The target is phosphoribosyl-AMP cyclohydrolase: MTNQLMPNFNQRLQNGLVPAIVTDFTTGAVLMLAYMNAESFQRTCATKETWFWSRERNELWHKGATSGHTQHVETMMLDCDADTLLIQVTPNGPACHTGATSCFFNPVSTKEAQAE

The starting minibinder is: MNRAEAIQMARAVAKVLGFSPAEAQRQAEEFVREHMSEGQVFKTEEEEQRLMRRYVPLAEERAREMRRRMGGSSQ

Folding the sequences together gives this model.
């Protein structure tokens, strides 16, 4: 039994992952898409900075830990099915490695954007 | 990322933008079937990001259109 709503890490994407949709708290713009497992979710809640699970690297990922472009969590919400996280953040700098505010406002000519 | 995983992410985006769960699923399935071949699997996060860079602006535009048809904010 849980005393709070928890993401349903047991369905959909296998291996305990739930999609995390990161939006700008002020503008509502979608900044990036990522995945969380139970540990990255717990760390995000505890630190108020976004942590994700990197499927490519098979490891936890603290967004902005190296660059300083962290994302401060203002709100976290689950949809009714508990299978999608909405995370509204105040970003400390650009969300995209290319320096863009959002990974979704730029042309597709990025150099196959590198994982952090 | 296979089609099922892409549909789940696209559905998640649409739900966040305000579409009902049913409409979010329908839009996601339509988009993924148009942009991914049956059996296709993206193996890098870059490939996944490239797909979603096409989807997210489209979904945002559809959400703006939906709000406009409803009288631009219902009061």
């Amino acid at each position: 039994m849980t005393n709070q709503l928890m993401p349903n890490f047991n369905q959909r994407l296998q291996n305990g992952l739930v999609p995390a949709i990161v939006t700008d708290f002020t503008t509502g713009a979608v900044l990036m898409l990522a995945y969380m497992n139970a540990e990255s979710f717990q760390r995000t809640c505890a630190t108020k900075e976004t942590w994700f699970w990197s499927r490519e690297r098979n490891e936890l990922w603290h967004k902005g830990a190296t660059s300083g472009h962290t994302q401060h969590v203002e709100t976290m919400m689950l949809d009714c099915d508990a299978d999608t996280l909405l995370i509204q953040v105040t970003p400390n700098g650009p969300a995209c490695h290319t320096g863009a505010t959002s990974c979704f406002f730029n042309p597709v000519s990025t150099k196959e954007a590198q994982a952090e | 990322m296979n089609r099922a995983e892409a549909i789940q992410m696209a559905r998640a985006v649409a739900k966040v933008l305000g579409f009902s769960p049913a409409e979010a699923q329908r839009q996601a399935e339509e988009f993924v079937r148009e942009h991914m071949s049956e059996g296709q699997v993206f193996k890098t996060e870059e490939e996944e990001q490239r797909l979603m860079r096409r989807y997210v602006p489209l979904a945002e535009e559809r959400a703006r259109e939906m709000r406009r048809r409803m009288g631009g904010s219902s009061q």

Every structure and binding outcome here is a computational prediction, not a measurement.

## Round 1: P21K+Q49N

True or false: P21K+Q49N costs the binder some of its binding? False; it is predicted to gain. On the binder's second helix, Pro21 has no lasting contact, whereas Lys21 forms a salt bridge with target Asp81. Binder position 49 stays unengaged. The new charge pair is a plausible cause, though neither mutation is tested alone. Both enter the baseline, the design that further mutations build on and are compared with.

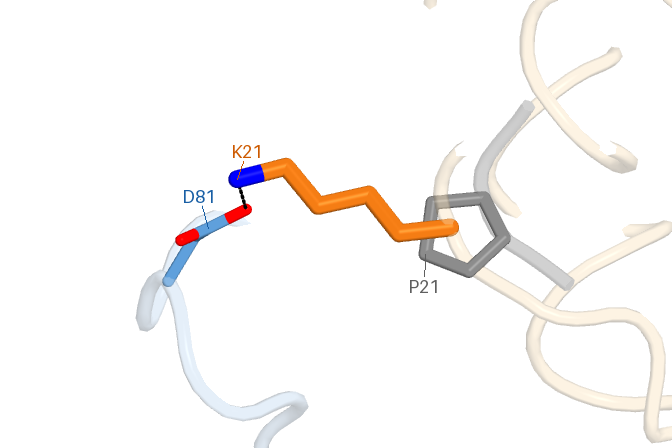
P21K near target Asp81, with the old side chain gray, the new one orange and the target blue. Each close-up shows one of several predicted models, with close polar atoms joined by dashes; the text follows the consensus of the predictions, so the two can differ.

## Round 2: K15G+E48V+M52F

How does K15G+E48V+M52F alter recognition of the target? Predicted recognition worsens, so the baseline stays. Binder Lys15 gives up salt bridges to target Asp79 and Asp83, and binder Glu48 loses its bridge to target Arg55. Binder Phe52 keeps methionine's contact with target Leu33 and adds Phe104, while binder Glu5 picks up Arg55. These gains apparently cannot repay the lost charge pairs.

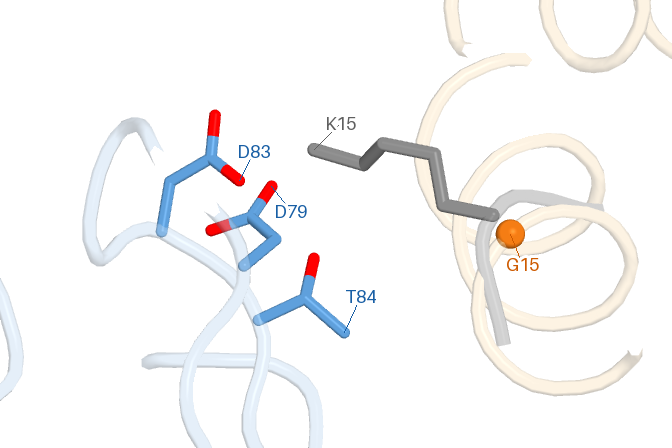
K15G beside target Asp79, Asp83 and Thr84.

## Round 3: E45D+E46A+R53M

How does E45D+E46A+R53M measure up against the baseline? It probably matches it in predicted binding and is not kept. Like the glutamate before it, binder Asp45 rests against the similarly charged target Glu56, now adding a hydrogen bond from its own backbone. Binder positions 46 and 53 hold no stable contact before or after, which fits the even result.

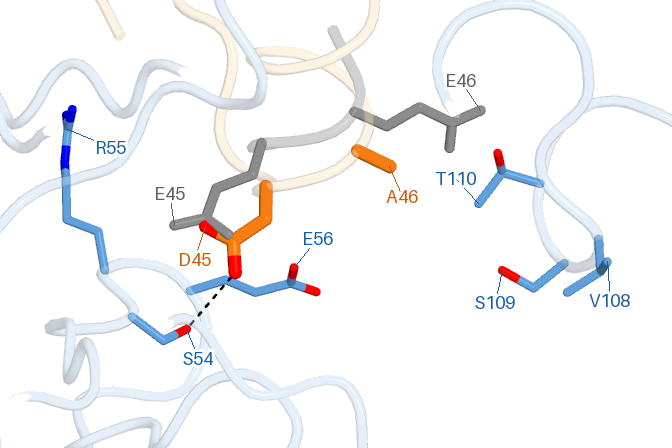
E45D and E46A with target residues including Ser54, Arg55 and Glu56.

## Round 4: E45D

Does E45D alone bind more tightly than the baseline? No, it is predicted to bind about as tightly, and Glu45 stays. Binder Asp45 again gains a backbone hydrogen bond to target Glu56. Shortening the side chain still leaves two negative charges together, which may be why little changes.

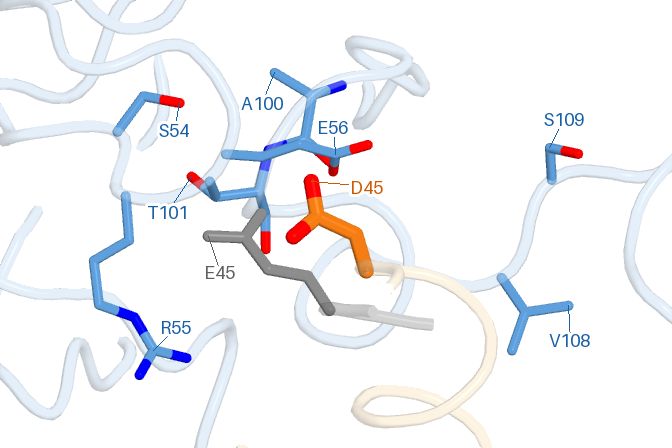
E45D with target residues including Ser54, Arg55 and Glu56.

## Round 5: R53M+E60R+S74P

Would you expect R53M+E60R+S74P to improve on the baseline? It is a predicted improvement, and all three mutations carry forward. Where binder Arg53 has no settled partner, Met53 lies against target Val30 and Leu33, a hydrophobic surface suited to its flexible, nonpolar chain. Binder position 60 moves its hydrogen bond from the backbone of target Val30 to that of Gly28, and binder Pro74 stays off the interface. Elsewhere, binder Glu5 gains a salt bridge to target Arg55. The packing may help, but R53M also appears in round 3 without benefit, so it cannot simply take the credit.

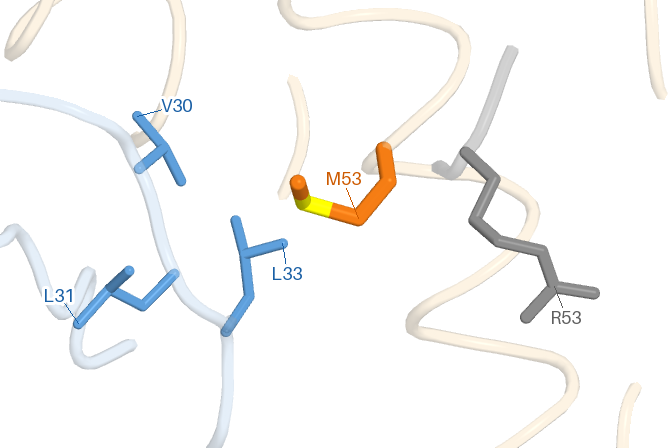
R53M beside target Val30, Leu31 and Leu33.

## Round 6: M9F+A12I+N49V

True or false: M9F+A12I+N49V costs binding? True, the predicted loss is large, and the variant is dropped. In the baseline, binder Met9 nestles among target Pro19, Leu33, Ala34 and Tyr35, binder Ala12 meets target Pro19, Ile21 and Thr84, and binder Asn49 now hydrogen-bonds to the Leu33 backbone. The variant cannot be placed reliably, so we can only infer that bulkier residues crowd the first helix's contact face, or that valine's inability to replace asparagine's bond matters.

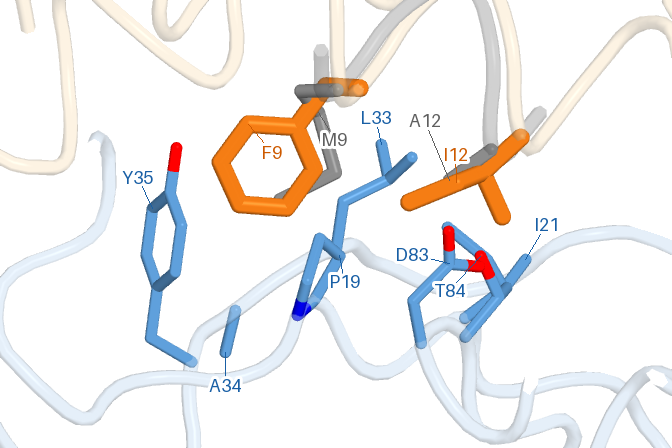
M9F and A12I laid onto the baseline pose, with target residues including Pro19, Ile21, Leu33 and Thr84.

## Round 7: A12H+N49W

What does A12H+N49W do to recognition? It is predicted to worsen sharply, and the baseline holds. No trustworthy bound arrangement emerges. Both binder positions sit directly against target strands, Ala12 at Pro19 and Ile21 and Asn49 at Leu33, so there may be too little room for a ring at one or both.

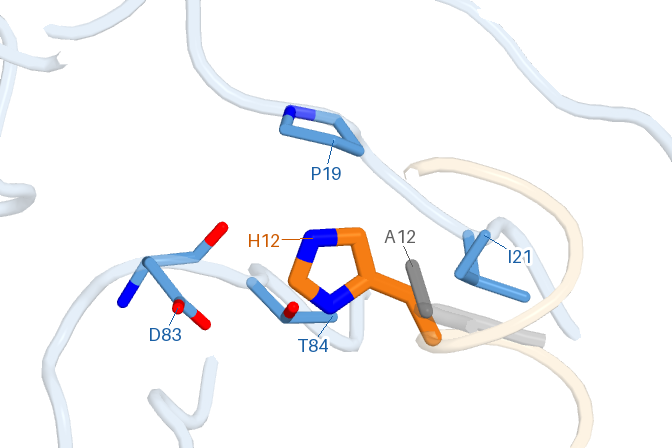
A12H laid onto the baseline pose, with target Pro19, Ile21, Asp83 and Thr84.

## Round 8: E5D+N49H+R60E

Where does E5D+N49H+R60E stand against the baseline? It is predicted to underperform and is set aside. The shorter binder Asp5 trades the salt bridge with target Arg55 for a hydrogen bond to Gln14. Binder His49 touches target Phe104 but loses asparagine's hold on Leu33, and binder Glu60 returns from the backbone of target Gly28 to that of Val30. Any of these exchanges could contribute.

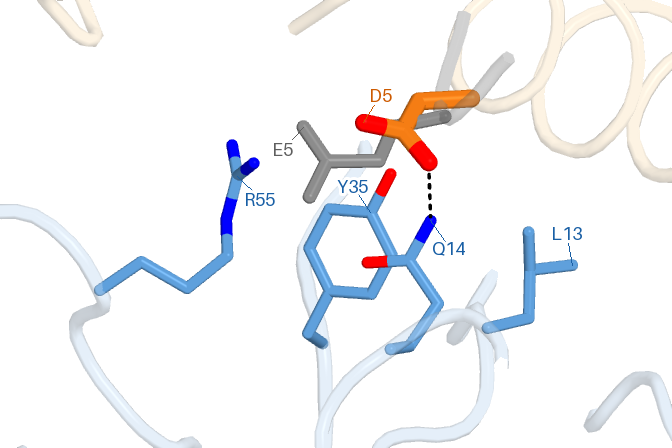
E5D with target Leu13, Gln14, Tyr35 and Arg55.

## Round 9: M9F+M53E+V56A

Does M9F+M53E+V56A bind more tightly than the baseline? No, far less tightly by prediction, and it is discarded. With no dependable model of this complex, we reason from the old contacts. Binder Met53 covers target Val30 and Leu33, and binder Val56 also meets Val30. Glutamate would bring charge to that greasy patch, and alanine would cover less of it. Binder Phe9 may also fit less easily than methionine around target Pro19.

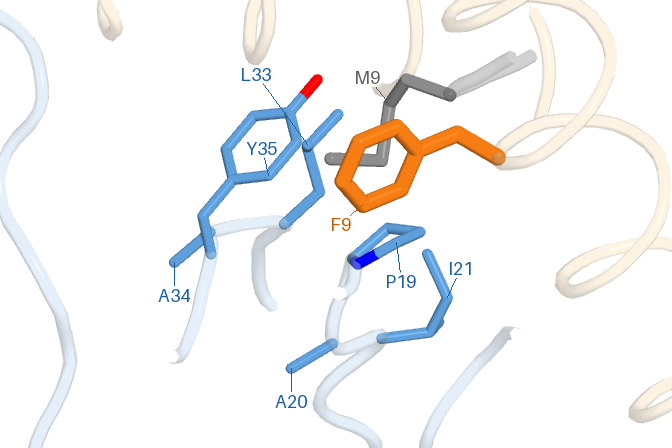
M9F with target residues including Pro19, Leu33, Ala34 and Tyr35.

## Round 10: M9Y+T44K

Is M9Y+T44K an improvement? No, it is a long predicted step backward and is not kept. Binder Thr44 touches target Glu56 in the baseline, so lysine might seem a natural partner, but the variant's position on the target is too uncertain to tell. Suspicion falls on binder position 9, where a rigid ring again replaces a pliable methionine, though never on its own.

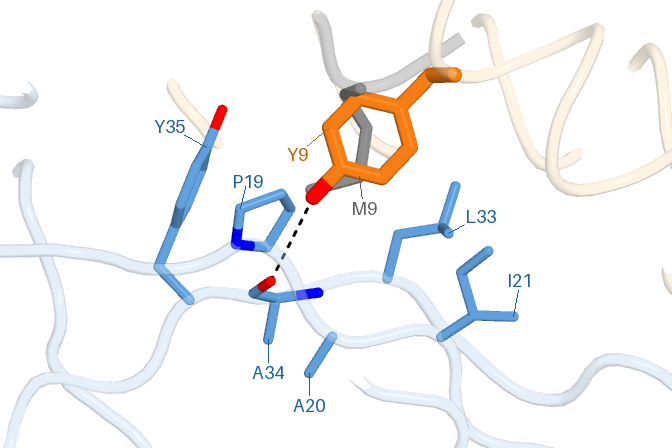
M9Y with target residues including Pro19, Ile21, Leu33 and Tyr35.

## Round 11: E5Q+K15Y+E45N

True or false: E5Q+K15Y+E45N weakens binding? True, severely so in the prediction, and the baseline stands. Binder Gln5 leaves target Arg55 for Leu13 and Gln14. Binder Tyr15 loses lysine's salt bridges to target Asp79 and Asp83 and its hydrogen bond to Thr84. Binder Glu45 by now hydrogen-bonds to target Ser54 and the backbone of Arg55 and Glu56, whereas Asn45 keeps only the bond from its own backbone to Glu56. Each mutation removes a well-partnered charge, so the damage may be shared.

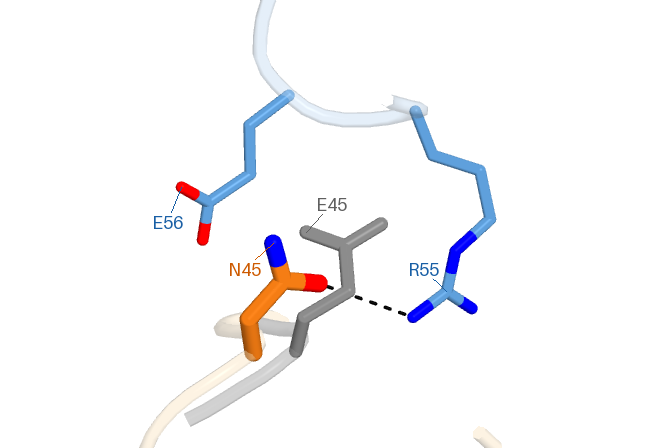
E45N near target Arg55 and Glu56, with the old binder laid onto the new pose.

## Round 12: M1W+A12V+E45D

How does M1W+A12V+E45D change recognition? Modelled recognition becomes much worse, and nothing is kept. Binder position 1 shifts from target Tyr35 to Arg55, and binder Asp45 loses glutamate's bonds to the backbone of target Arg55 and Glu56. Binder Val12 retains alanine's neighbours, target Pro19, Ile21 and Thr84, but binder Lys15 loses its bond to Thr84. Branched valine may disturb a close fit, though the contacts do not clearly explain so large a drop.

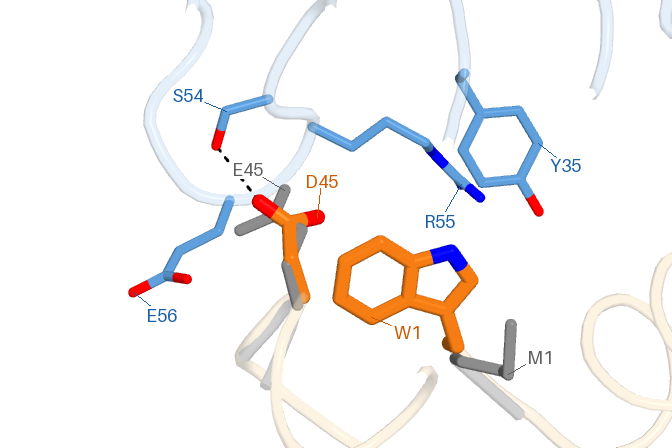
E45D and M1W near target Tyr35, Ser54, Arg55 and Glu56, with the old binder laid onto the new pose.

## Round 13: E34R+E45D

How does E34R+E45D compare with the baseline? It is predicted to be roughly a match and is not adopted. Binder position 34 engages nothing either way. Here binder Asp45 preserves the bonds to target Ser54 and the backbone of Arg55 and Glu56. Either acid seems able to serve, which points toward M1W or A12V as the trouble in round 12.

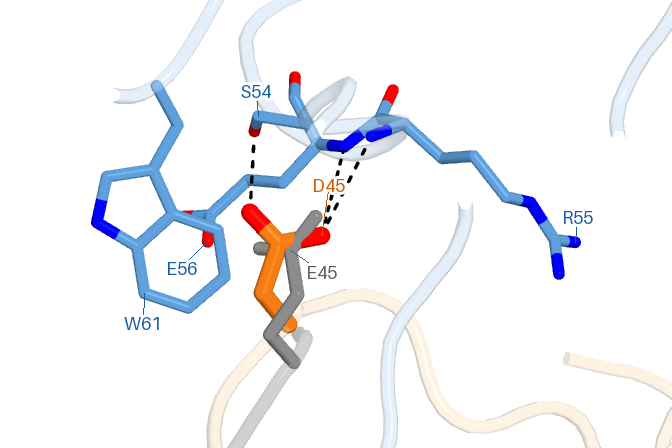
E45D with target Ser54, Arg55, Glu56 and Trp61.

## Round 14: K43E

Does K43E tighten binding? No, predicted binding is weaker, and Lys43 stays. This binder loop residue only grazes target Glu56, and glutamate finds no regular partner. Binder Met1 also loses touch with target Tyr35. Such sparse contacts explain little, but charges act at a distance, and another acid near Glu56 may be repelled.

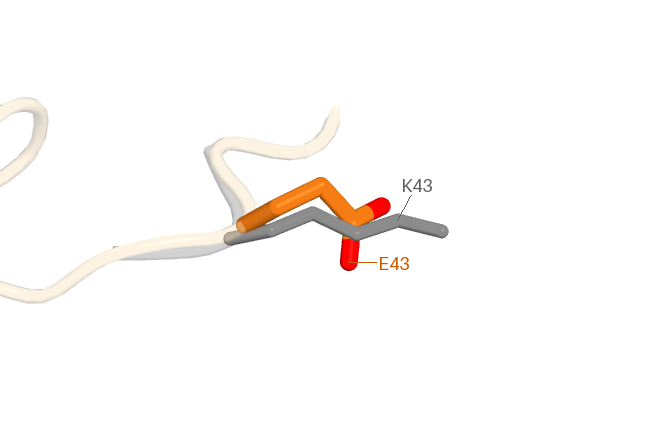
K43E with the old binder laid onto the new pose and no target residue close enough to draw.

## Round 15: E5Q+V16N

Would you call E5Q+V16N an advance? The prediction is a large step backward, so the baseline remains. Binder Val16 sits against target Ile21 and Leu86, while Asn16 merely brushes Leu86. A polar amide is probably a poor match for these hydrophobic strand residues. Binder Gln5 also touches target Leu13 instead of pairing with Arg55, so both mutations may matter.

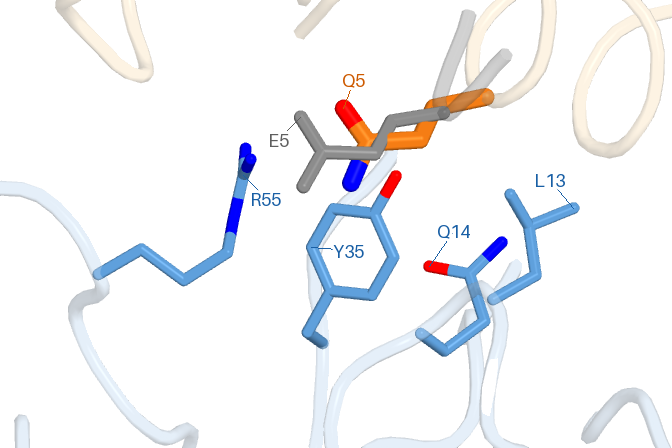
E5Q with target Leu13, Gln14, Tyr35 and Arg55.

## Round 16: Q8V

True or false: Q8V sacrifices some binding? False; predicted binding improves, and Val8 joins the baseline. Binder Gln8 lies against target Leu13 and Gln14, and valine meets Arg12 and Leu13 instead. A compact nonpolar group plausibly suits the leucine and the arginine's hydrocarbon stem. Meanwhile, binder Glu48 exchanges its salt bridge to target Arg55 for packing and a hydrogen bond with Tyr35. The gain belongs to Q8V, though it may act partly through such shifts.

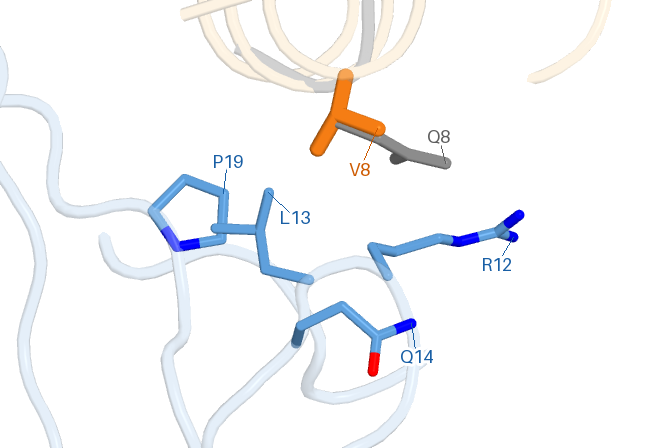
Q8V with target Arg12, Leu13, Gln14 and Pro19.

## Round 17: M9Y+E45W+M52L

What happens to recognition with M9Y+E45W+M52L? It deteriorates greatly in the prediction, and the variant is dropped. Binder Tyr9 keeps methionine's partners and adds hydrogen bonds to the backbone of target Ala34 and Tyr35, while binder Leu52 still meets target Leu33. Binder Trp45 reaches target Met32, Leu33 and Trp61 but abandons glutamate's side-chain bonds to the loop from Ser54 to Glu56. New contacts need not mean a better design: losing that polar network, or accommodating the rings, may cost more than they return.

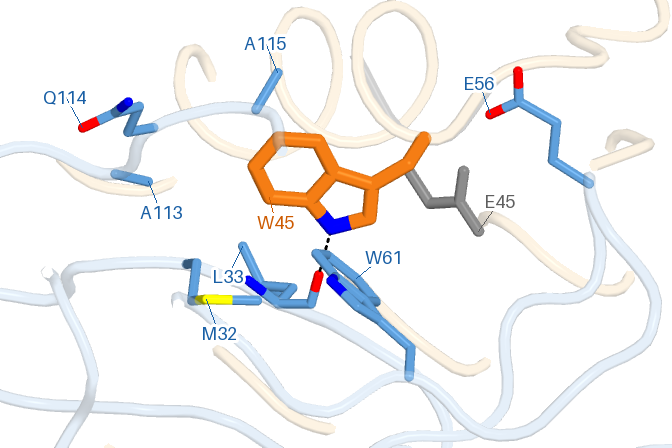
E45W with target residues including Met32, Leu33, Glu56 and Trp61.

## Round 18: V56N

How does V56N fare against the baseline? It is predicted to fall far short, so Val56 stays. The binder's valine rests on target Val30, and asparagine loses that contact. Hydrogen bonds also disappear from binder Lys15, Glu45 and Asn49 to target Thr84, Glu56 and Leu33, respectively. This small hydrophobic contact seems to help seat the whole binder.

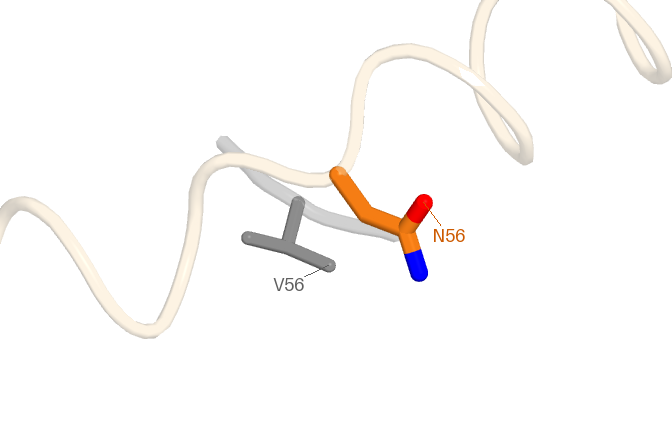
V56N with the old binder laid onto the new pose and no target residue near enough to show.

## Round 19: K43E

With Val8 in the binder, does K43E bind more tightly than the baseline? No, it is again predicted to bind less tightly and is not kept. Both lysine and glutamate only skim target Glu56, and binder Arg11 even gains a salt bridge to target Asp81. The contacts do not account for the loss, though longer-range repulsion would fit both tests of this mutation.

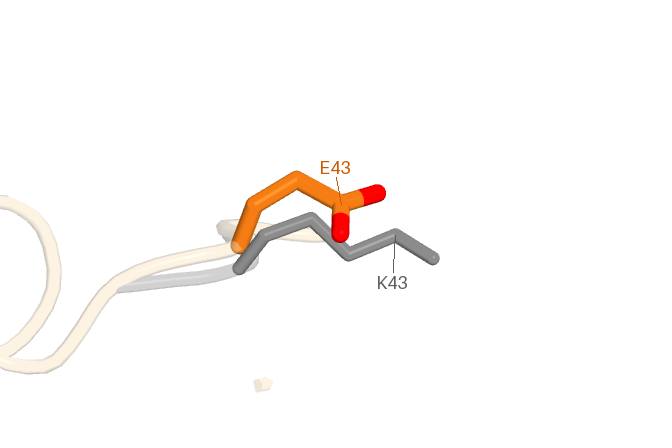
K43E, with no target residue close enough to draw.

## What does this target want?

The best design, from round 16, carries Q8V+P21K+Q49N+R53M+E60R+S74P. Its interface is modelled with confidence, and it is predicted to bind far better than the starting design.

Its sequence is: MNRAEAIVMARAVAKVLGFSKAEAQRQAEEFVREHMSEGQVFKTEEEENRLMMRYVPLARERAREMRRRMGGSPQ

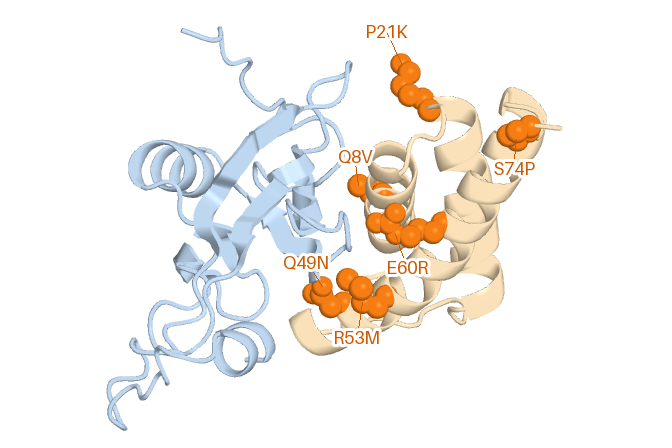
The final complex, with the target pale blue, the binder pale orange and side chains that differ from the start as orange spheres.

The predictions favor nonpolar side chains of modest size over the target's hydrophobic surface. On the binder's first helix, that means Val8 against target Arg12 and Leu13, flexible Met9 against Pro19, Leu33 and Tyr35, small Ala12 against Pro19, Ile21 and Thr84, and Val16 against Ile21 and Leu86. On its third helix, Met52, Met53 and Val56 cover the target stretch from Val30 to Leu33.

Around this core, they favor matched polar partners: binder Lys15 and Lys21 for target Asp79, Asp81 and Asp83, binder Glu5 for target Arg55, and either acid at binder position 45 for the target loop from Ser54 to Glu56. Binder Glu48, Asn49 and Arg60 add hydrogen bonds to target Tyr35, the Leu33 backbone and the Gly28 backbone, respectively.

Single mutations argue most directly against asparagine at binder position 56 and glutamate at 43. With less certainty, because the mutations come in groups, the predictions also favor avoiding rings at binder positions 9 and 49, anything larger than alanine at 12, polar residues at 16, an acid at 53, and the loss of charge at 5, 15 or 45.